Researcher: The target is a cupin from Actinomycetes: MPIHSKSFEEPDERRSPEKTTVDVVKLPGASVARITFQPGWRWSECIRPVVGGESCQVRHVGTLISGEMEVVHDDGAKAHVTRGIAYVIEPGHDAWVVGDEPVVGLEFESQAAETYAKG

The starting nanobody, numbered sequentially, is: QVQLQESGGGLVQAGGSLKLSCTASGLTSSIYRMGWFRQIARKKREFVASIYLDDGKTNYLDSVKGRFIISRDDAKNTLYLQMNSLKPEDTAVYYCAAADSSGFPGLRGFFDYWGQGTQVTVSS

Modelled complex:
């Protein structure tokens, strides 16, 4: 079938560390995650205790549906991310929700994108 | 099936040392990181130490740096935690854990497989 779909309400994987929900949907050749961070969320406070390390080492590709988030890289670079902003956040960062609205975003993984980037 | 079995827990006096072992079976090539967590009574389980299987890089909880040493023996599929200069606040159930890279990249860093735990009690 050339068209595949799945609801985030029936995720293939769910993680719920402090102030966090991540719902992952797996599709042929791709995965999409819906991330939800509550007000007061900060990676170093909410995620670091269950993953360890000095900072987040995950490369993120995504966009925000709602809410606002500040990101700081280990080298001091900073970005403010809001609704409608697409982002790539390289390994070595901390981040936190700004304001009183939850952050809701989508993050993407595709094997075809990595292959084409090399070609 | 990835299976983890801890051993080496017990009672030790403050200032003493103890070495924990975790025997692993069923490891696949997607297992990229192993570590130790501990659960102090009535508290959330917390990260203690980890080691990456490819390059041997380690990470430690700040309060154990310089006292605890994580290491592994690939030939025996065994993870170790050398605990030196033990304090009463190190008293906890210690869990071995392994992380799988086959899931969504944004969830990389979380540990997917857990042992049953081994009790470490440090008396004053």
């Amino acid at each position: 079938m050339p068209i595949h779909s799945k609801s985030f309400e029936e995720p293939d994987e769910r993680r719920s560390p402090e102030k966090t929900t991540v719902d992952v949907v797996k599709l042929p050749g791709a995965s999409v995650a819906r991330i939800t961070f509550q007000p007061g969320w900060r990676w170093s406070e909410c995620i670091r205790p269950v993953v360890g390390g000095e900072s987040c080492q995950v490369r993120h590709v995504g966009t925000l549906i709602s809410g606002e988030m500040e990101v700081v890289h280990d080298d001091g670079a900073k970005a403010h991310v809001t609704r409608g902003i697409a982002y790539v956040i390289e390994p070595g960062h901390d981040a936190w929700v700004v304001g009183d609205e939850p952050v809701v975003g989508l993050e993407f993984e595709s094997q075809a994108a990595e292959t084409y980037a090399k070609g | 099936q990835v299976q983890l079995q801890e051993s080496g827990g017990g009672l030790v006096q403050a200032g003493g040392s103890l070495k924990l072992s975790c025997t692993a079976s069923g490891l696949t090539s997607s297992i990229y990181r192993m570590g130790w967590f501990r659960q102090i009574a009535r508290k959330k389980r917390e990260f203690v130490a980890s080691i990456y299987l490819d390059d041997g890089k380690t990470n430690y909880l700040d309060s154990v740096k310089g006292r605890f040493i994580i290491s592994r023996d690939d030939a025996k599929n065994t993870l170790y935690l050398q605990m030196n200069s033990l304090k009463p606040e190190d008293t906890a159930v210690y869990y071995c854990a392994a992380a799988d890279s086959s899931g969504f990249p944004g969830l990389r860093g979380f540990f997917d497989y857990w042992g049953q735990g081994t009790q470490v009690t440090v008396s004053s």

Modeller: All structures and outcomes here are model predictions, so experiments might show something different.

Researcher: Rate G103H as a modification to binding. The binder's Gly103, in CDR3, has no steady contact with the target.

Modeller: Beneficial, most likely, and it becomes the running best. His103 lies against the target's Glu13 and hydrogen-bonds to it. The binder's Phe104 gains a backbone hydrogen bond to Glu13 too, its Arg108 forms a salt bridge with the target's Glu109, and its Asp112 no longer sits near Glu13's like charge. Histidine probably gives that acid a partner that glycine cannot.

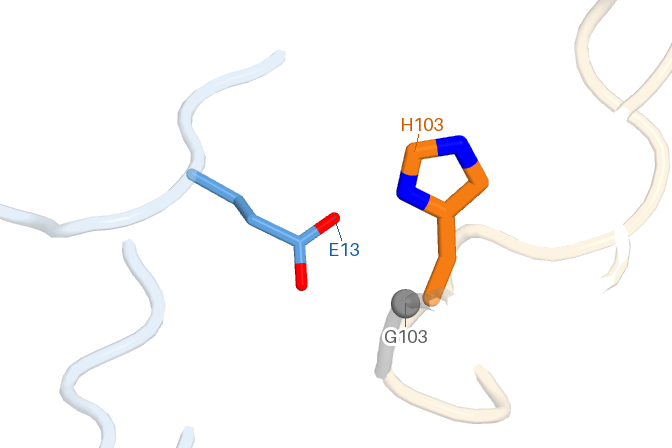
G103H beside the target's Glu13, with the old side chain gray, the new one orange and target residues blue. The close-ups each come from a single predicted structure, whose polar contacts are dashed; the text goes by what most predictions agree on, which may be fewer bonds.

Researcher: Does D55S leave binding intact? The binder's Asp55, in CDR2, makes no lasting contact.

Modeller: Yes, essentially untouched in the prediction, so the running best stays. Serine finds no partner either, which suggests the charge here matters little.

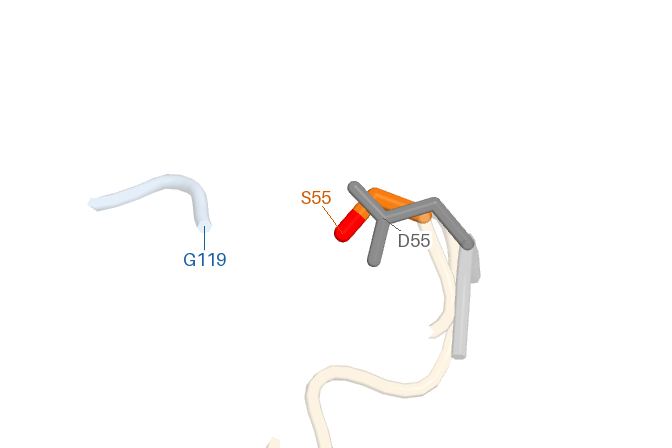
D55S, shown with the target's Gly119.

Researcher: Can you tell me whether S102K improves or worsens binding? The binder's Ser102, in CDR3, only grazes the target's Lys26.

Modeller: Neither; it looks neutral in the model and is not kept. Lysine also just brushes Lys26, probably too loosely for the like charges to matter.

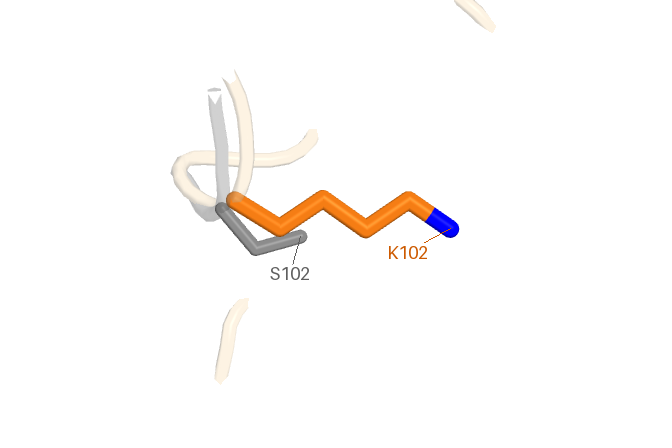
S102K, with no target residue close enough to draw.

Researcher: What's F111L likely to do to binding? The binder's Phe111, in CDR3, hydrogen-bonds through its backbone to the target's Arg15.

Modeller: Likely diminish it greatly, so Phe111 stays. The mutant cannot be placed on the target with confidence. Leucine has the same backbone groups, so the phenyl ring may be what holds this stretch of loop in position.

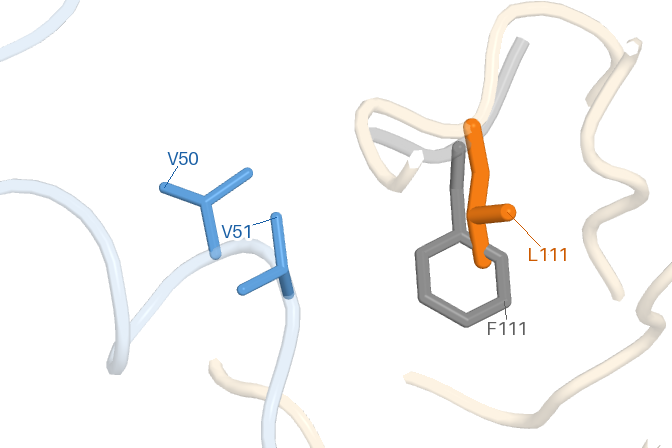
F111L, shown with the target's Val50 and Val51.

Researcher: After L107F, does binding go down? The binder's Leu107, in CDR3, rests against the target's Glu13, Arg15, Val22 and Val24.

Modeller: Yes, predicted binding goes down, and the replacement is dropped. Phenylalanine touches the same residues, but the binder loses Phe104's backbone bond to the target's Glu13 and Arg108's salt bridge with the target's Glu109. The rigid ring may nudge its loop neighbours out of place.

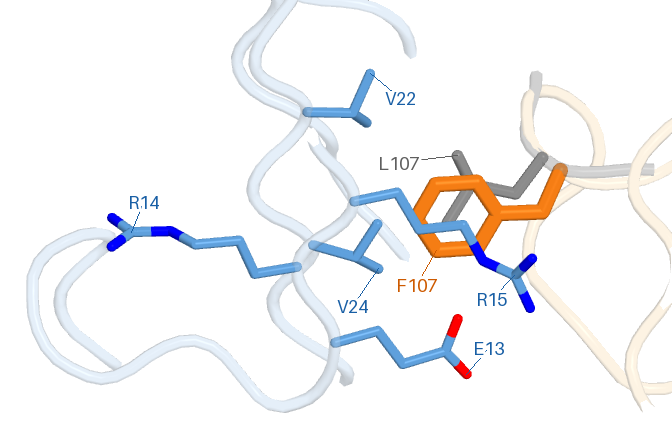
L107F among the target's Glu13, Arg14, Arg15, Val22 and Val24.

Researcher: Rate F111Q. This replaces the binder's Phe111, whose backbone bonds to the target's Arg15.

Modeller: Very harmful, most likely, and the running best stands. Again no reliable binding arrangement emerges. Polar, flexible glutamine does no better than nonpolar leucine, consistent with a need for the ring's shape.

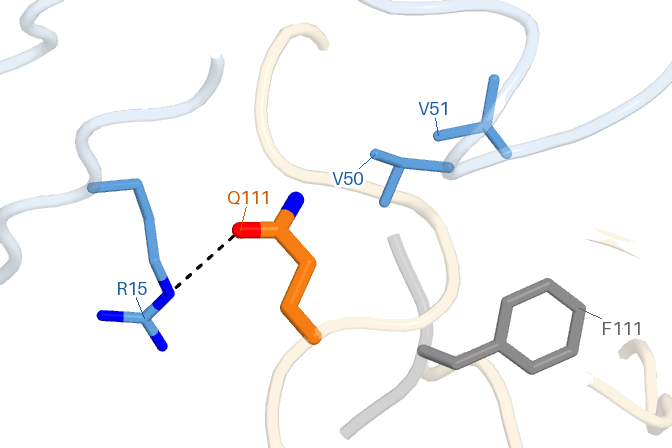
F111Q, shown with the target's Arg15, Val50 and Val51.

Researcher: Does A99P leave binding intact? The binder's Ala99, early in CDR3, has no steady target contact.

Modeller: Yes, and it is predicted to improve it, so it joins His103 in the running best. Proline makes no steady contact either, and the binder's Leu107 comes away from the target's Val24, so contacts don't explain the gain. Proline restricts the backbone and might steady the loop in a useful shape.

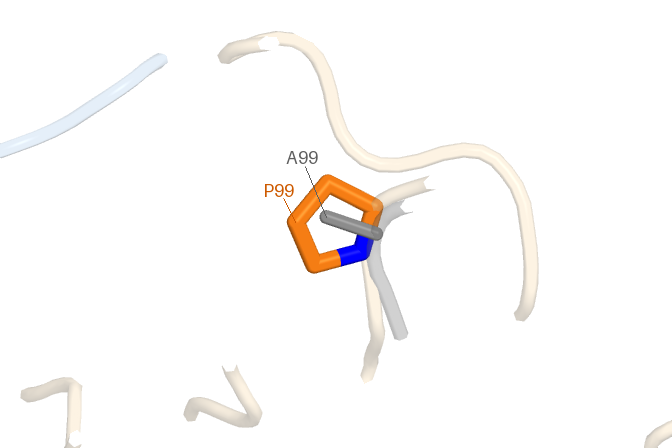
A99P, with no target residue near enough to show.

Researcher: Does L107R improve or worsen binding? The binder's Leu107 now touches the target's Glu13, Arg15 and Val22.

Modeller: Neither; it looks neutral in the prediction, and leucine stays. Arginine trades those contacts for a salt bridge with the target's Glu109. The binder's Pro105 picks up the target's Glu13 and Arg15, and its Arg108 reaches the target's Val58, while its Phe104 loses hold of the target's Glu13, Glu107 and Phe108. Gains and losses seem to cancel.

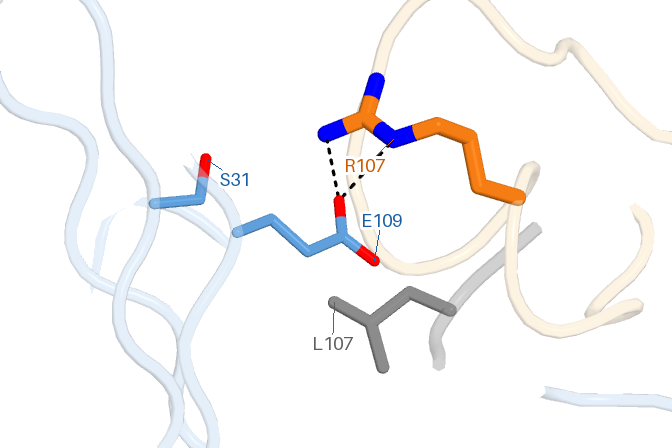
L107R with the target's Ser31 and Glu109, the old binder laid onto the new pose.

Researcher: What's F111Y likely to do? In the running best, the binder's Phe111 leans on the target's Val51.

Modeller: Likely diminish binding, so it is set aside. Tyrosine still meets Val51, but the binder's Arg33, in CDR1, loses its hydrogen bond to that valine's backbone. Keeping the ring seems to limit the damage, though the added hydroxyl may disturb a snug fit.

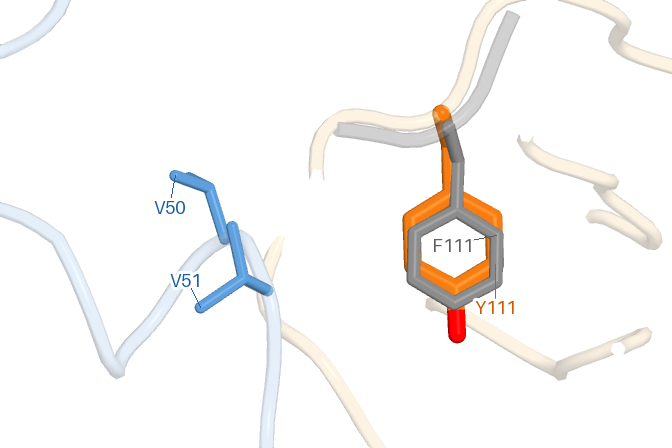
F111Y beside the target's Val50 and Val51.

Researcher: After P105L, does binding go down? The binder's Pro105, in CDR3, sits against the target's Glu109.

Modeller: Yes, it falls steeply in the model, and the mutant is discarded. Leucine keeps that contact and adds a backbone hydrogen bond to Glu109. The binder's Leu107 regains the target's Val24, while its Phe104 loses the target's Phe108. These changes hardly explain such a drop; perhaps leucine gives up proline's rigidity without enough in return.

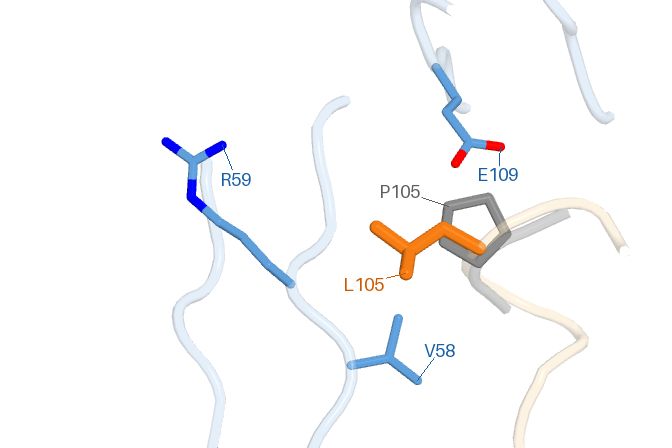
P105L, shown with the target's Val58, Arg59 and Glu109.

Researcher: Rate N59D. The binder's Asn59, in CDR2, lies against the target's Gly53.

Modeller: Neutral, most likely, so asparagine remains. Aspartate is nearly the same shape and makes the same contact, apparently indifferent to the added charge.

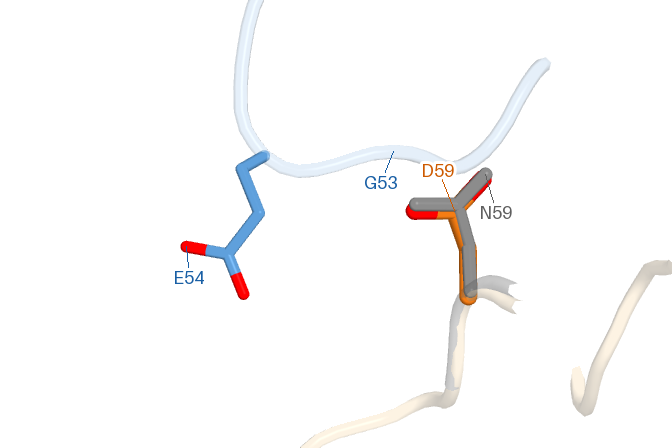
N59D near the target's Gly53 and Glu54.

Researcher: Does R108Y leave binding intact? The binder's Arg108, in CDR3, forms a salt bridge with the target's Glu109.

Modeller: No, it is predicted to impair binding severely, and arginine stays. The binder shifts, with Tyr108 touching the target's Val22, Ala33, Val58 and His60 and hydrogen-bonding to its Glu107. Despite further new contacts, the salt bridge is gone, the binder's His103 and Phe104 lose their bonds to the target's Glu13, and its Asp112 again nears that acid. The new packing probably cannot repay those polar losses.

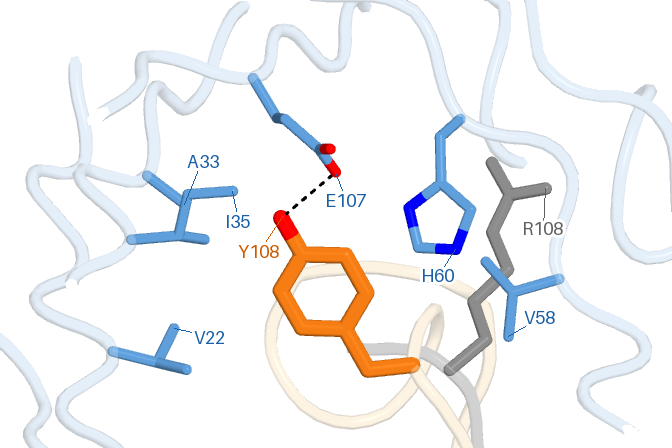
R108Y with the target's Val22, Ala33, Ile35, Val58, His60 and Glu107, the old binder laid onto the new pose.

Researcher: Can you tell me whether P105Y improves or worsens binding? The binder's Pro105 still rests on the target's Glu109.

Modeller: Improves it, by the prediction, and it enters the running best alongside Pro99 and His103. Tyrosine nestles among the target's Val58, His60, Glu107, Phe108 and Glu109. It hydrogen-bonds to Glu107 and to the backbone of the target's Val61 and Phe108, while its own backbone bonds to Glu109. The binder's Phe104 loses the target's Phe108, and its Leu107 the target's Arg15. Unlike leucine, tyrosine seems to have both the reach to fill this site and a hydroxyl to satisfy its polar groups.

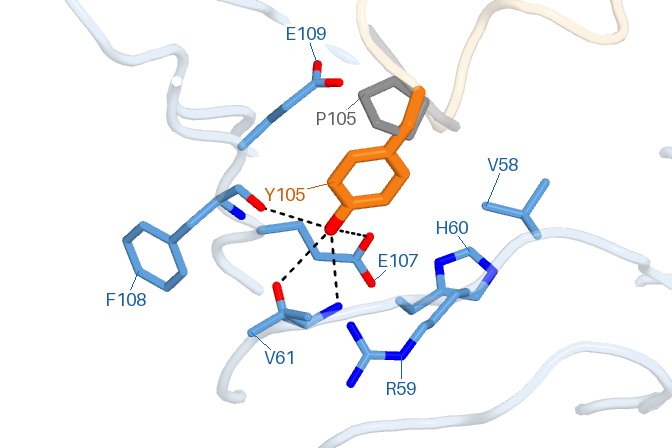
P105Y among the target's Val58, Arg59, His60, Val61, Glu107, Phe108 and Glu109.

Researcher: What's D112N likely to do to binding? The binder's Asp112, in CDR3, forms a salt bridge with the target's Arg15.

Modeller: Likely diminish it greatly, so it is not adopted. Asparagine only skims Arg15. The binder's Phe104 loses its bond to the target's Glu13 and its Tyr105 packs less well with the target's Glu107, although its Asp62 escapes the like charge of the target's Glu54. Since asparagine is about aspartate's size, the missing charge is the probable cause.

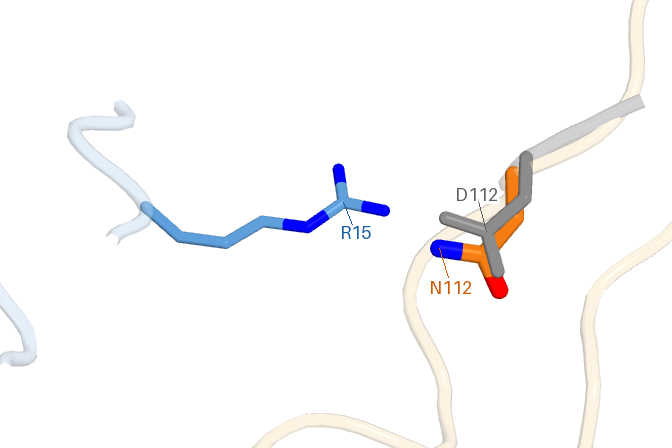
D112N beside the target's Arg15.

Researcher: After D112W, does binding go down? This replaces the same binder aspartate, paired with the target's Arg15.

Modeller: Yes, sharply in the prediction, and the running best holds. The model finds no convincing placement for the mutant. Tryptophan can stack against arginine, but that apparently cannot substitute for the salt bridge.

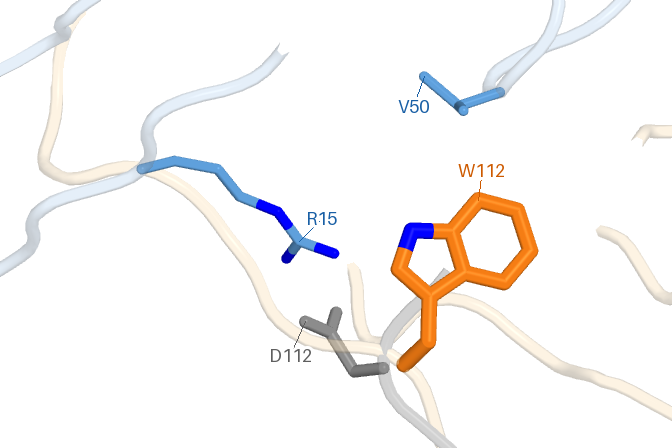
D112W with the target's Arg15 and Val50, the mutant laid onto the earlier design's pose.

Researcher: Rate D112K, again at the binder's Asp112 and its salt bridge with the target's Arg15.

Modeller: Very harmful, most likely, so aspartate stays. No trustworthy complex emerges. Lysine removes the negative charge and would presumably repel Arg15 as well.

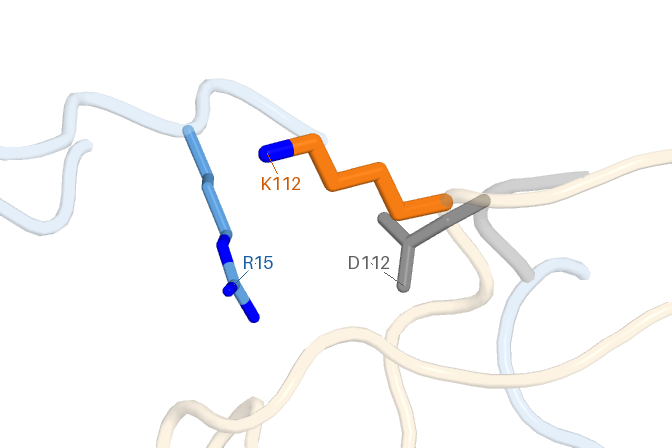
D112K, shown with the target's Arg15.

Researcher: Which design is best overall?

Modeller: The one carrying A99P, G103H and P105Y. It is predicted to bind far better than the start, with a confidently modelled interface: QVQLQESGGGLVQAGGSLKLSCTASGLTSSIYRMGWFRQIARKKREFVASIYLDDGKTNYLDSVKGRFIISRDDAKNTLYLQMNSLKPEDTAVYYCAAPDSSHFYGLRGFFDYWGQGTQVTVSS

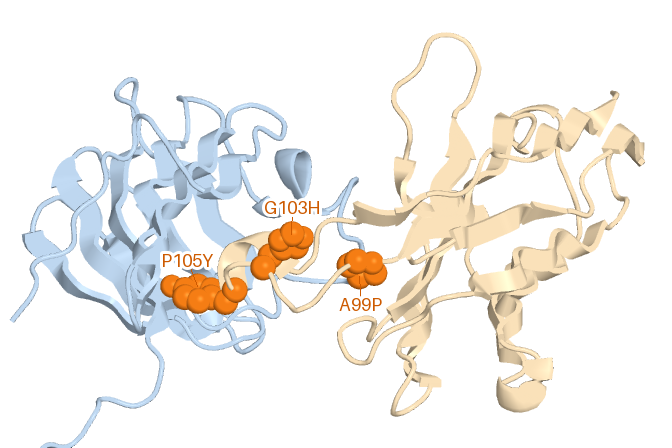
The final complex, with the target pale blue, the binder pale orange and side chains that differ from the start as orange spheres.

Researcher: What does this target want from a binder?

Modeller: The predictions favor a CDR3 that answers the target's charges: the binder's Asp112 against Arg15, its Arg108 against Glu109, and its His103 hydrogen-bonding to Glu13. They favor tyrosine at binder position 105, combining packing with hydrogen bonds around the target's Glu107, and phenylalanine at 111, beside the target's Val51. Proline at 99 seems to help indirectly.

Other modelled contacts go untested by replacement. The binder's Phe104 covers the target's Val24, Ser31 and Ala33, while its Phe37, Phe47 and Phe110 gather around the target's Val50 and Val51. Its Arg33 bonds to that loop's backbone, and its Asp62 and Lys65 pair with the target's Arg48 and Glu54.

On the binder, the predictions argue against losing the acid at 112, replacing Phe111 even with tyrosine, or placing leucine at 105, phenylalanine at 107 or tyrosine at 108. Positions 55, 59 and 102 tolerate the replacements tried, as 107 does arginine, but with no predicted gain.